# Designing a minibinder for a Knr4/Smi1-like protein

The target is a Knr4/Smi1-like domain-containing protein from Micromonospora. Its binding site is a largely hydrophobic, mostly helical surface bordered by loops.

Target sequence: MAQEAVGRPLPPDLRAWWLYADGARFGPHVGDSGWLIPPGFVPYSIAEALKIRRLWMDVAREIGPLEQLEAFVDAENNRPAGTACHTWLPAWMPVATNHGGGNLFVDLRGGPQYGCVMEFYRDAGALAEPAWNDVAAMLYDIADRLTENEAQLDQAGLLYWQ

Starting binder, 79 residues: SLEAALARLDNPTLEEVGFFAVLLAIAVIRSYQRPGVPEALRREVTALYREFRRASRSGTIPPRSARRRARRALREMFR

Modelled complex:
């Protein structure tokens, strides 16, 4: 398990995700991942995810007095998973990007929503509600919609809801 | 590795059934994105996904025949 960088256990569905993302090419040229998360999110490999997490944490540290930032981040990092914050938290593990400033992340804070999938945008922070309850729910939603013709691929291989 | 993960299908824990339900969901998604996937394979992966997902939710282990089929289908989809 690659939990050392976050200092938190990884949920099993995130482990399944990365068993693939690191070792597999998923298909078409667009995104190189071989599969997409609607609307237009492309999975990170583990190495990319850790690099992006480090980048976002570094950006936060450049903004204000370090002592006040550390106290704020510590307080927010102790709130339940699934709660919004405008600054990237250490317990957030990025899993996908839309290449337009949006990131999906798994929230590894404690509580009943541990492991939920959240959206982060640089100008808005994390949105107030989880997009999915966990990585498994996200993947089940995509798979179910594909089998029910409620999602489709365009000519470029991007996945969209209908 | 993929083969190490697939070996767990011989005697999975209930938690591992959930892990394979997730892998099968990924295989379903891949079956729509990857060109040239035969319809028979797509249908098989979809059926296995549904079976493992039900078993995971029910706290049961899928039958041996389903586990063998899953190993073969997953090997093909992630080759």
């Amino acid at each position: 398990m690659a939990q050392e960088a976050v200092g938190r256990p990884l949920p099993p569905d995130l482990r399944a995700w990365w068993l693939y993302a690191d070792g597999a090419r998923f298909g078409p040229h667009v995104g190189d991942s071989g599969w997409l998360i609607p609307p237009g999110f492309v999975p990170y490999s583990i190495a990319e995810a850790l690099k992006i997490r480090r980048l976002w944490m570094d950006v936060a540290r450049e903004i204000g007095p370090l002592e006040q930032l550390e106290a704020f981040v510590d307080a927010e990092n102790n709130r339940p998973a699934g709660t919004a914050c405008h600054t990237w938290l250490p317990a957030w593990m990025p899993v996908a990007t839309n290449h337009g400033g949006g990131n999906l992340f798994v929230d590894l804070r404690g509580g009943p929503q541990y492991g939920c999938v959240m959206e982060f945008y640089r100008d808005a922070g994390a949105l107030a509600e989880p997009a999915w309850n966990d990585v498994a729910a996200m993947l089940y939603d995509i798979a179910d919609r594909l089998t029910e013709n409620e999602a489709q691929l365009d000519q470029a291989g991007l996945l969209y809801w209908q | 590795s993929l083969e190490a993960a697939l070996a767990r299908l011989d005697n999975p824990t209930l938690e591992e059934v959930g892990f394979f339900a997730v892998l099968l969901a990924i295989a379903v998604i891949r079956s729509y994105q990857r060109p040239g996937v035969p319809e028979a394979l797509r249908r098989e992966v979809t059926a296995l996904y549904r079976e493992f997902r039900r078993a995971s939710r029910s706290g049961t282990i899928p039958p041996r025949s389903a586990r063998r089929r899953a190993r073969r289908a997953l090997r093909e989809m992630f080759r």

The binder initially lays helix 2 across the site, with helix 3 alongside. Each design mutates the best sequence so far, called the parent sequence. Nothing here has been made or tested: all structures and binding effects are predictions.

## 1. L23->E/Y32->L/F78->A

With these mutations, is the binder predicted to become less sticky toward the target?

Result: Yes, less sticky. Binder E23 gains packing on target A16 and L19, but L32 no longer reaches target T147, and A78 loses target Y20. Removing two aromatic rings may cost more than glutamate adds, though no mutation is isolated.

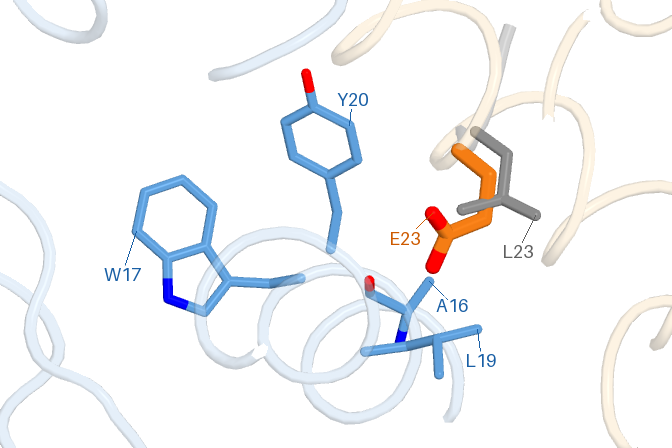
L23->E near target A16, W17, L19 and Y20, with the old side chain gray, the new one orange and target residues blue. In every panel, a dashed line is a polar contact in that particular model; the text counts only contacts that most of the models share.

## 2. Y32->H

Does this mutation enhance predicted binding?

Result: No, binding is essentially unaltered. On binder helix 2, histidine keeps tyrosine's contact with target L146 but loses T147, while binder E15 gains a salt bridge to target R15. A smaller ring appears acceptable.

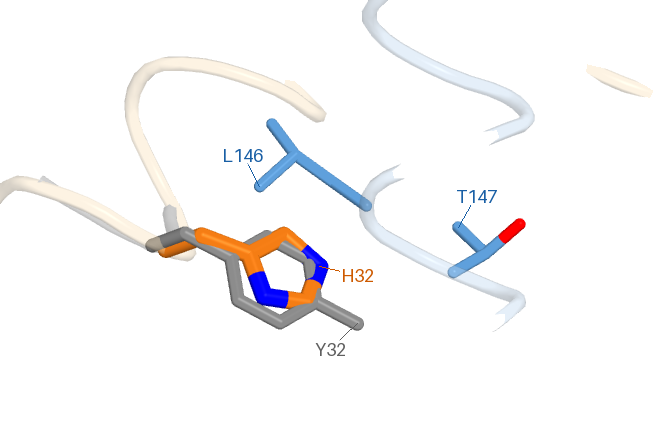
Y32->H beside target L146 and T147.

## 3. Q33->S

True or false: this design is predicted to bind less tightly than the parent sequence.

Result: False; binding is roughly equal. Binder Q33 packs on target W35 and hydrogen-bonds to its backbone, whereas serine rests on target L36. That hydrogen bond seems dispensable.

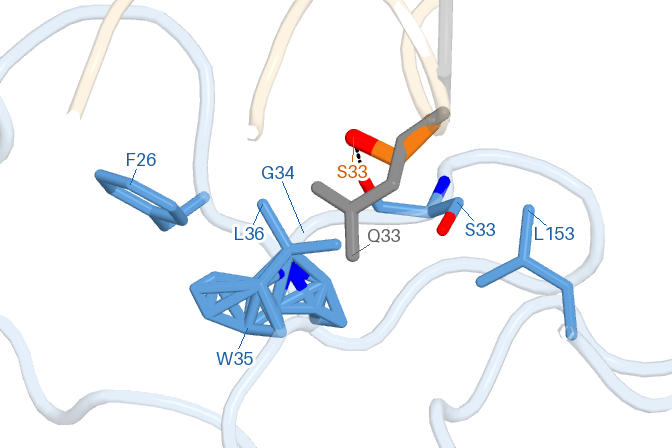
Q33->S near target W35 and L36.

## 4. V22->R/A25->V/R53->A

Is the effect on predicted affinity positive, negative, or null?

Result: Strongly negative, and the binder cannot be placed with confidence. In the parent sequence, V22 sits against target D13, A16, A136 and Y140, A25 meets target L139 and Y140, and R53 forms a salt bridge with target D144. Crowding, a buried charge or the missing bridge could each contribute.

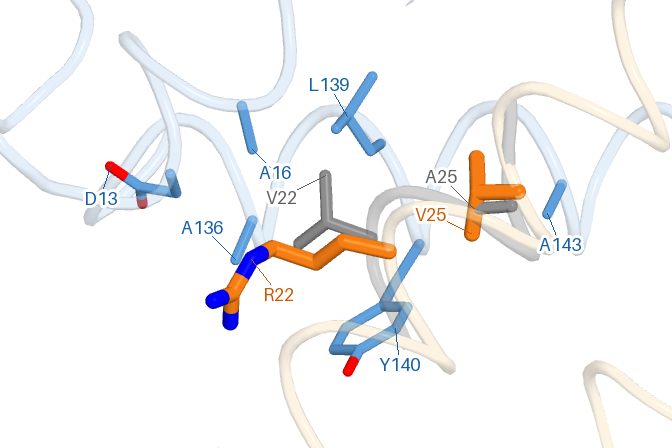
V22->R/A25->V with target D13, A16, A136, L139 and Y140.

## 5. Y32->Q/Q33->E/R50->Y

Do these mutations make the modelled binder less sticky?

Result: Yes, far less sticky. The binder shifts, and none of the three new side chains holds a steady target contact. Even binder I26 leaves target Y20. Making the end of helix 2 more polar may loosen its hold near target L146 and W35, but the mutations arrive together.

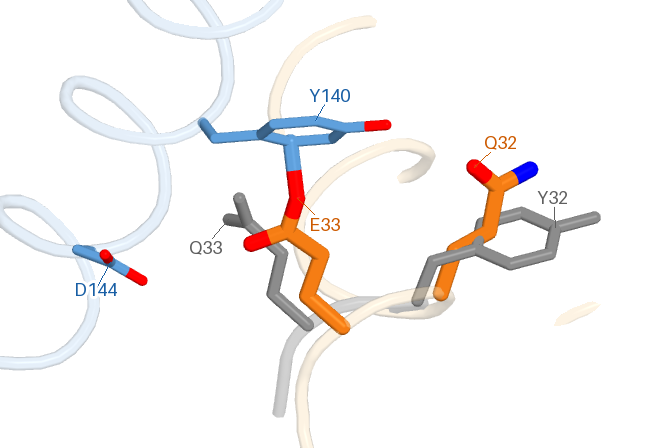
Q33->E/Y32->Q with target Y140 and D144, the old binder laid onto the new pose.

## 6. V28->I

Is this mutation expected to enhance binding?

Result: No, binding stays about level. Isoleucine keeps valine's contact with target A143 and extends to T147, but binder Y32 loses T147 and binder E15 loses target P12. The extra carbon seems merely to redistribute packing.

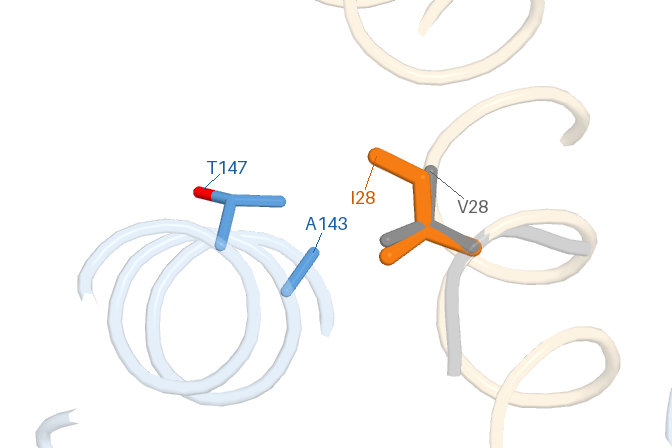
V28->I beside target A143 and T147.

## 7. I29->R

True or false: the computed binding is less tight than that of the parent sequence.

Result: True, it is less tight. Binder I29 nestles among target I142, A143 and L146. Arginine keeps only L146 of these, reaching instead to target L36 and hydrogen-bonding to the backbone of target S33. A charged side chain probably suits this nonpolar patch poorly.

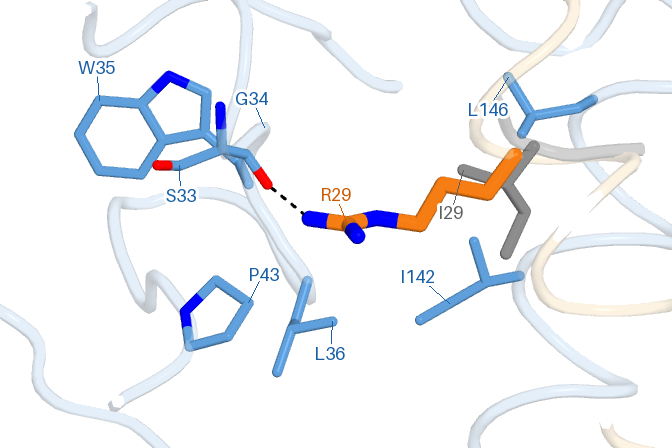
I29->R among target S33, L36, I142 and L146.

## 8. R30->I

Is the predicted effect on affinity positive, negative, or null?

Result: Roughly null. On binder helix 2, arginine only grazes target A24, and isoleucine only brushes target F26, so there is apparently little to lose or gain.

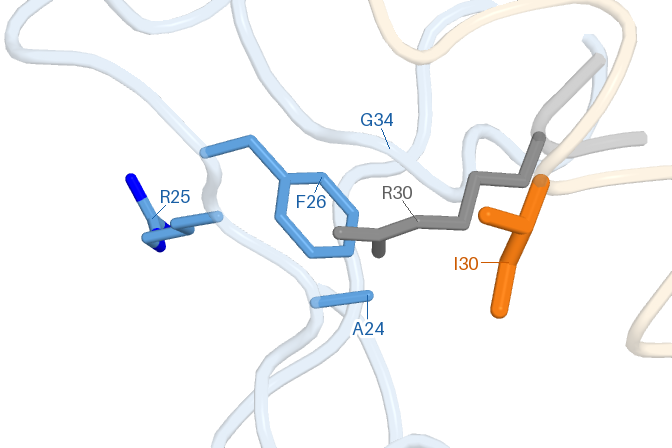
R30->I near target A24 and F26.

## 9. R50->Y

With this mutation, is the binder expected to become less sticky?

Result: No, about equally sticky. On binder helix 3, tyrosine gives up arginine's salt bridge to target E148, keeps a hydrogen bond to T147 and adds one to D144. This mutation alone therefore does not explain design 5.

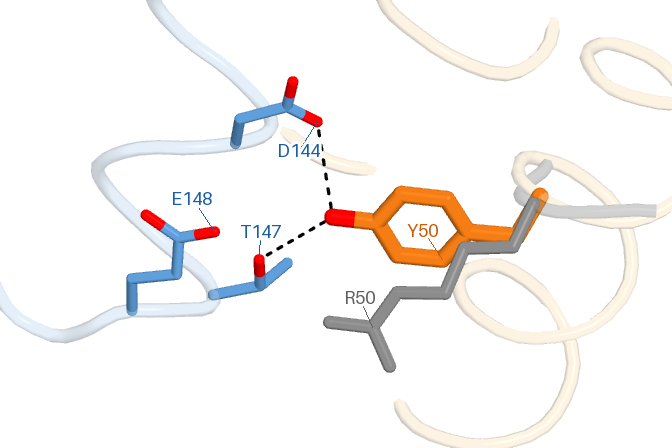
R50->Y facing target D144, T147 and E148.

## 10. V28->I/Q33->L/Y49->F

Do these mutations enhance computed binding?

Result: No, it is much the same. Binder I28 again reaches target T147, and L33 trades target W35 for L36 and L153. Binder F49 still packs on target Y140 and A143 but lacks the hydroxyl that bonds to D144. Gains and losses may cancel.

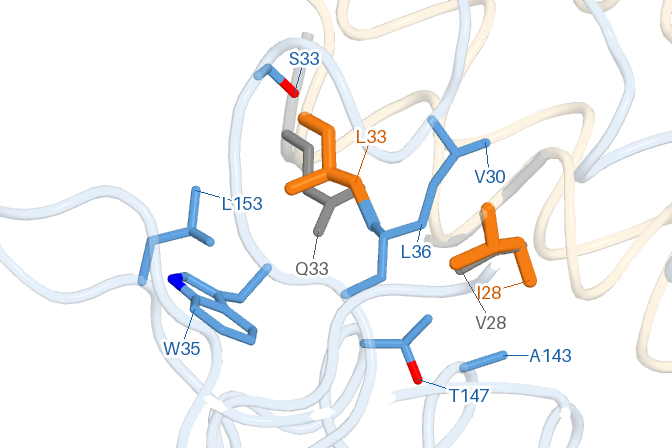
Q33->L/V28->I with target W35, L36, A143, T147 and L153.

## 11. Q33->V

True or false: this design is modelled to bind less tightly than the parent sequence.

Result: False; it binds more tightly in the prediction and becomes the parent sequence. Valine exchanges glutamine's contacts with target W35 for packing on target L153 and L159. Meanwhile, binder I26 picks up target W35 and binder I29 gains target L139. Since serine and leucine bring no gain in their designs, a compact, branched, nonpolar shape may be what fits.

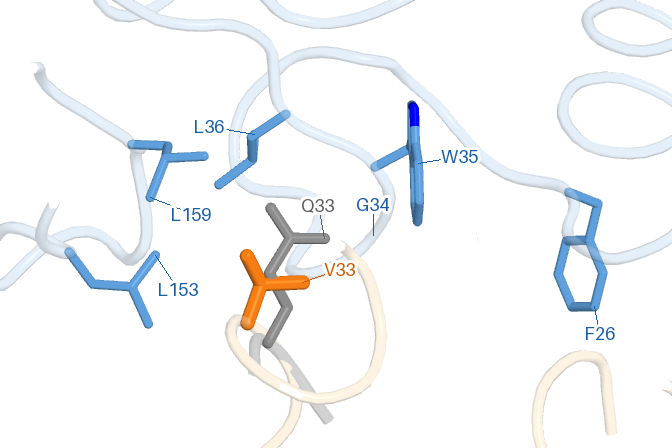
Q33->V near target W35, L36, L153 and L159.

## 12. R30->F/R34->Y/Y49->N

Is the effect on modelled affinity positive, negative, or null?

Result: Negative. Binder F30 loses the hydrogen bond that R30 now makes to target Y20, but packs on Y20, F26 and L36. In the binder's loop, Y34 gains target F26 and G31. Binder N49, however, only skims target Y140, losing A143 and D144. With phenylalanine tolerated there in design 10, the missing ring is a plausible but unproven cause.

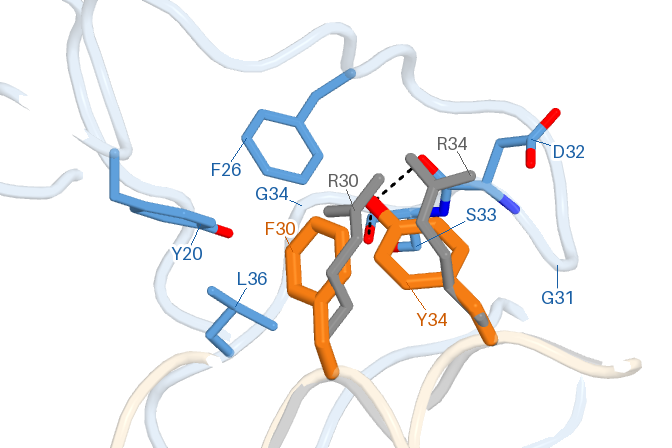
R34->Y/R30->F near target Y20, F26, G31 and L36.

## 13. L23->H

Does this mutation leave the binder less sticky in the prediction?

Result: No, about as sticky as before. Binder L23 lies on target A16 and L19, whereas histidine meets target Y20. This helix 2 position appears to accept either arrangement.

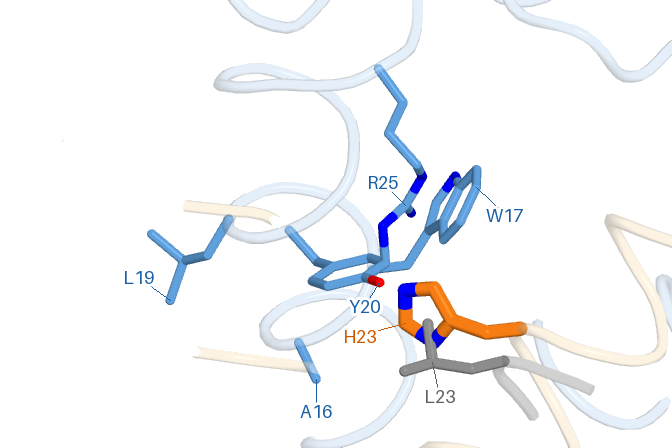
L23->H near target A16, L19 and Y20.

## 14. A5->R

Is binding predicted to be enhanced by this mutation?

Result: No, it is practically unaltered. On binder helix 1, alanine grazes target L19 and arginine grazes Y20. The position seems too peripheral to matter much alone.

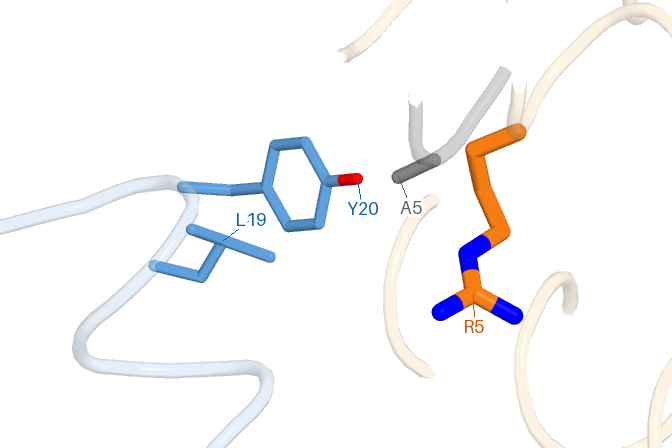
A5->R near target L19 and Y20.

## 15. F19->E

True or false: this design is expected to bind less tightly than the parent sequence.

Result: False; the two are roughly equal. Glutamate keeps phenylalanine's contact with target A16 and loses L19, but both it and binder E15 form salt bridges with target R15. Charge pairing may compensate for the lost ring.

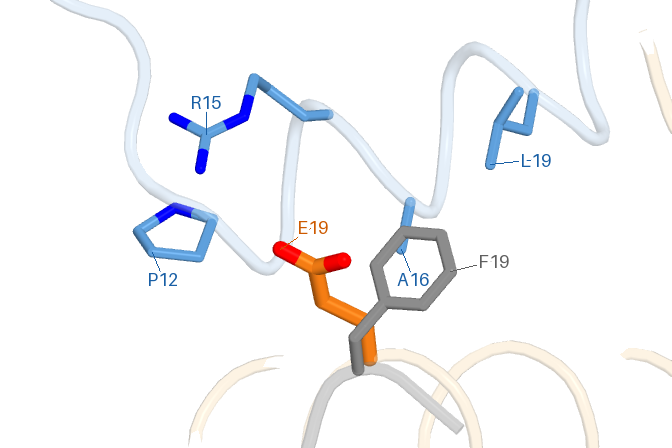
F19->E beside target R15, A16 and L19.

## 16. A5->R/S31->A/R34->E

Is the computed effect on affinity positive, negative, or null?

Result: Positive, and this design becomes the parent sequence. Binder E34 packs on target F26, where arginine has no lasting contact. Binder R5 only brushes target Y20, and position 31 has no steady partner before or after, though alanine generally favors helices. Nearby packing rearranges, with binder I29 gaining target L36. Because A5->R alone is neutral, the gain probably involves the other mutations, but neither is isolated.

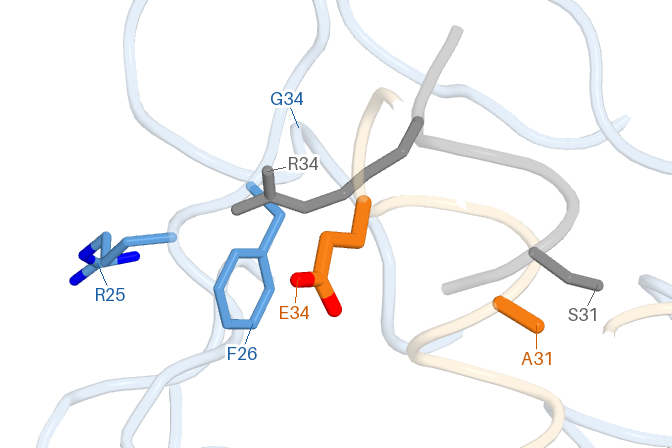
R34->E/S31->A near target R25, F26 and G34.

## 17. E34->A/R53->K/F78->M

With these mutations, does the predicted binder become less sticky?

Result: Yes, less sticky. Binder A34 loses target F26. Binder K53 preserves the packing on target Y140 and the salt bridge to D144, and M78 still meets target Y20. The lost F26 contact is a reasonable suspect, although binder R30 also loses its backbone hydrogen bond to target Y20, and lysine or methionine may fit less well.

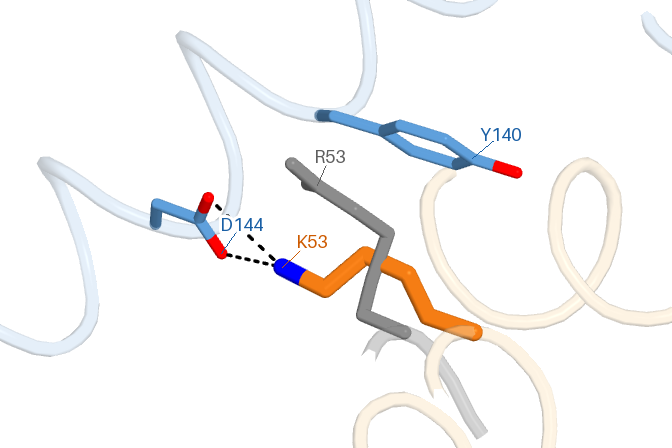
R53->K beside target Y140 and D144.

## What this target wants

Design 16 is the best overall, carrying A5->R/S31->A/Q33->V/R34->E. It is predicted to bind far better than the starting binder, with a confidently modelled interface.

Final sequence: SLEARLARLDNPTLEEVGFFAVLLAIAVIRAYVEPGVPEALRREVTALYREFRRASRSGTIPPRSARRRARRALREMFR

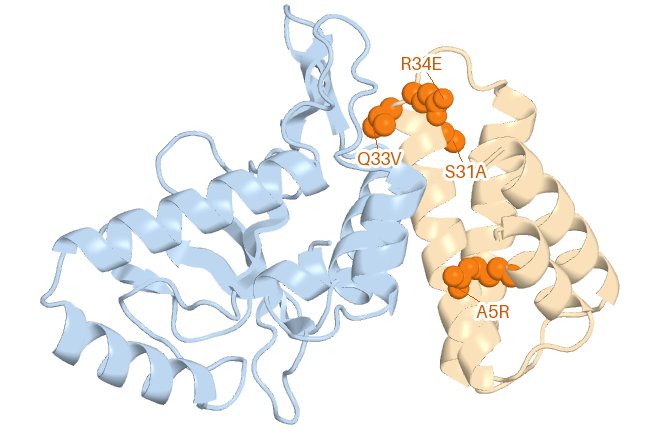
The final complex, with the target pale blue, the binder pale orange and side chains that differ from the start as orange spheres.

The predictions favor a nonpolar face on binder helix 2: compact V22 and A25 against target Y140, I26 against target W17 and Y20, and I29 among target L36, L139, I142, A143 and L146. Valine is the best residue tried at binder position 33. In the final model it joins binder E34 and P35 on target F26, so its exact partners are uncertain.

The favored designs also keep a ring at binder position 32 by target L146, an aromatic residue at 49 on target Y140 and A143, R53 paired with target D144, and F78 on target Y20. Much of this evidence comes from combined mutations. Binder positions 5, 19, 23, 28, 30 and 50 each tolerate the single mutation tried.

The clearest thing to avoid is arginine at binder position 29. With less certainty, the predictions also disfavor enlarging 22 and 25, pairing glutamine at 32 with glutamate at 33, and shrinking 34, 49, 53 or 78.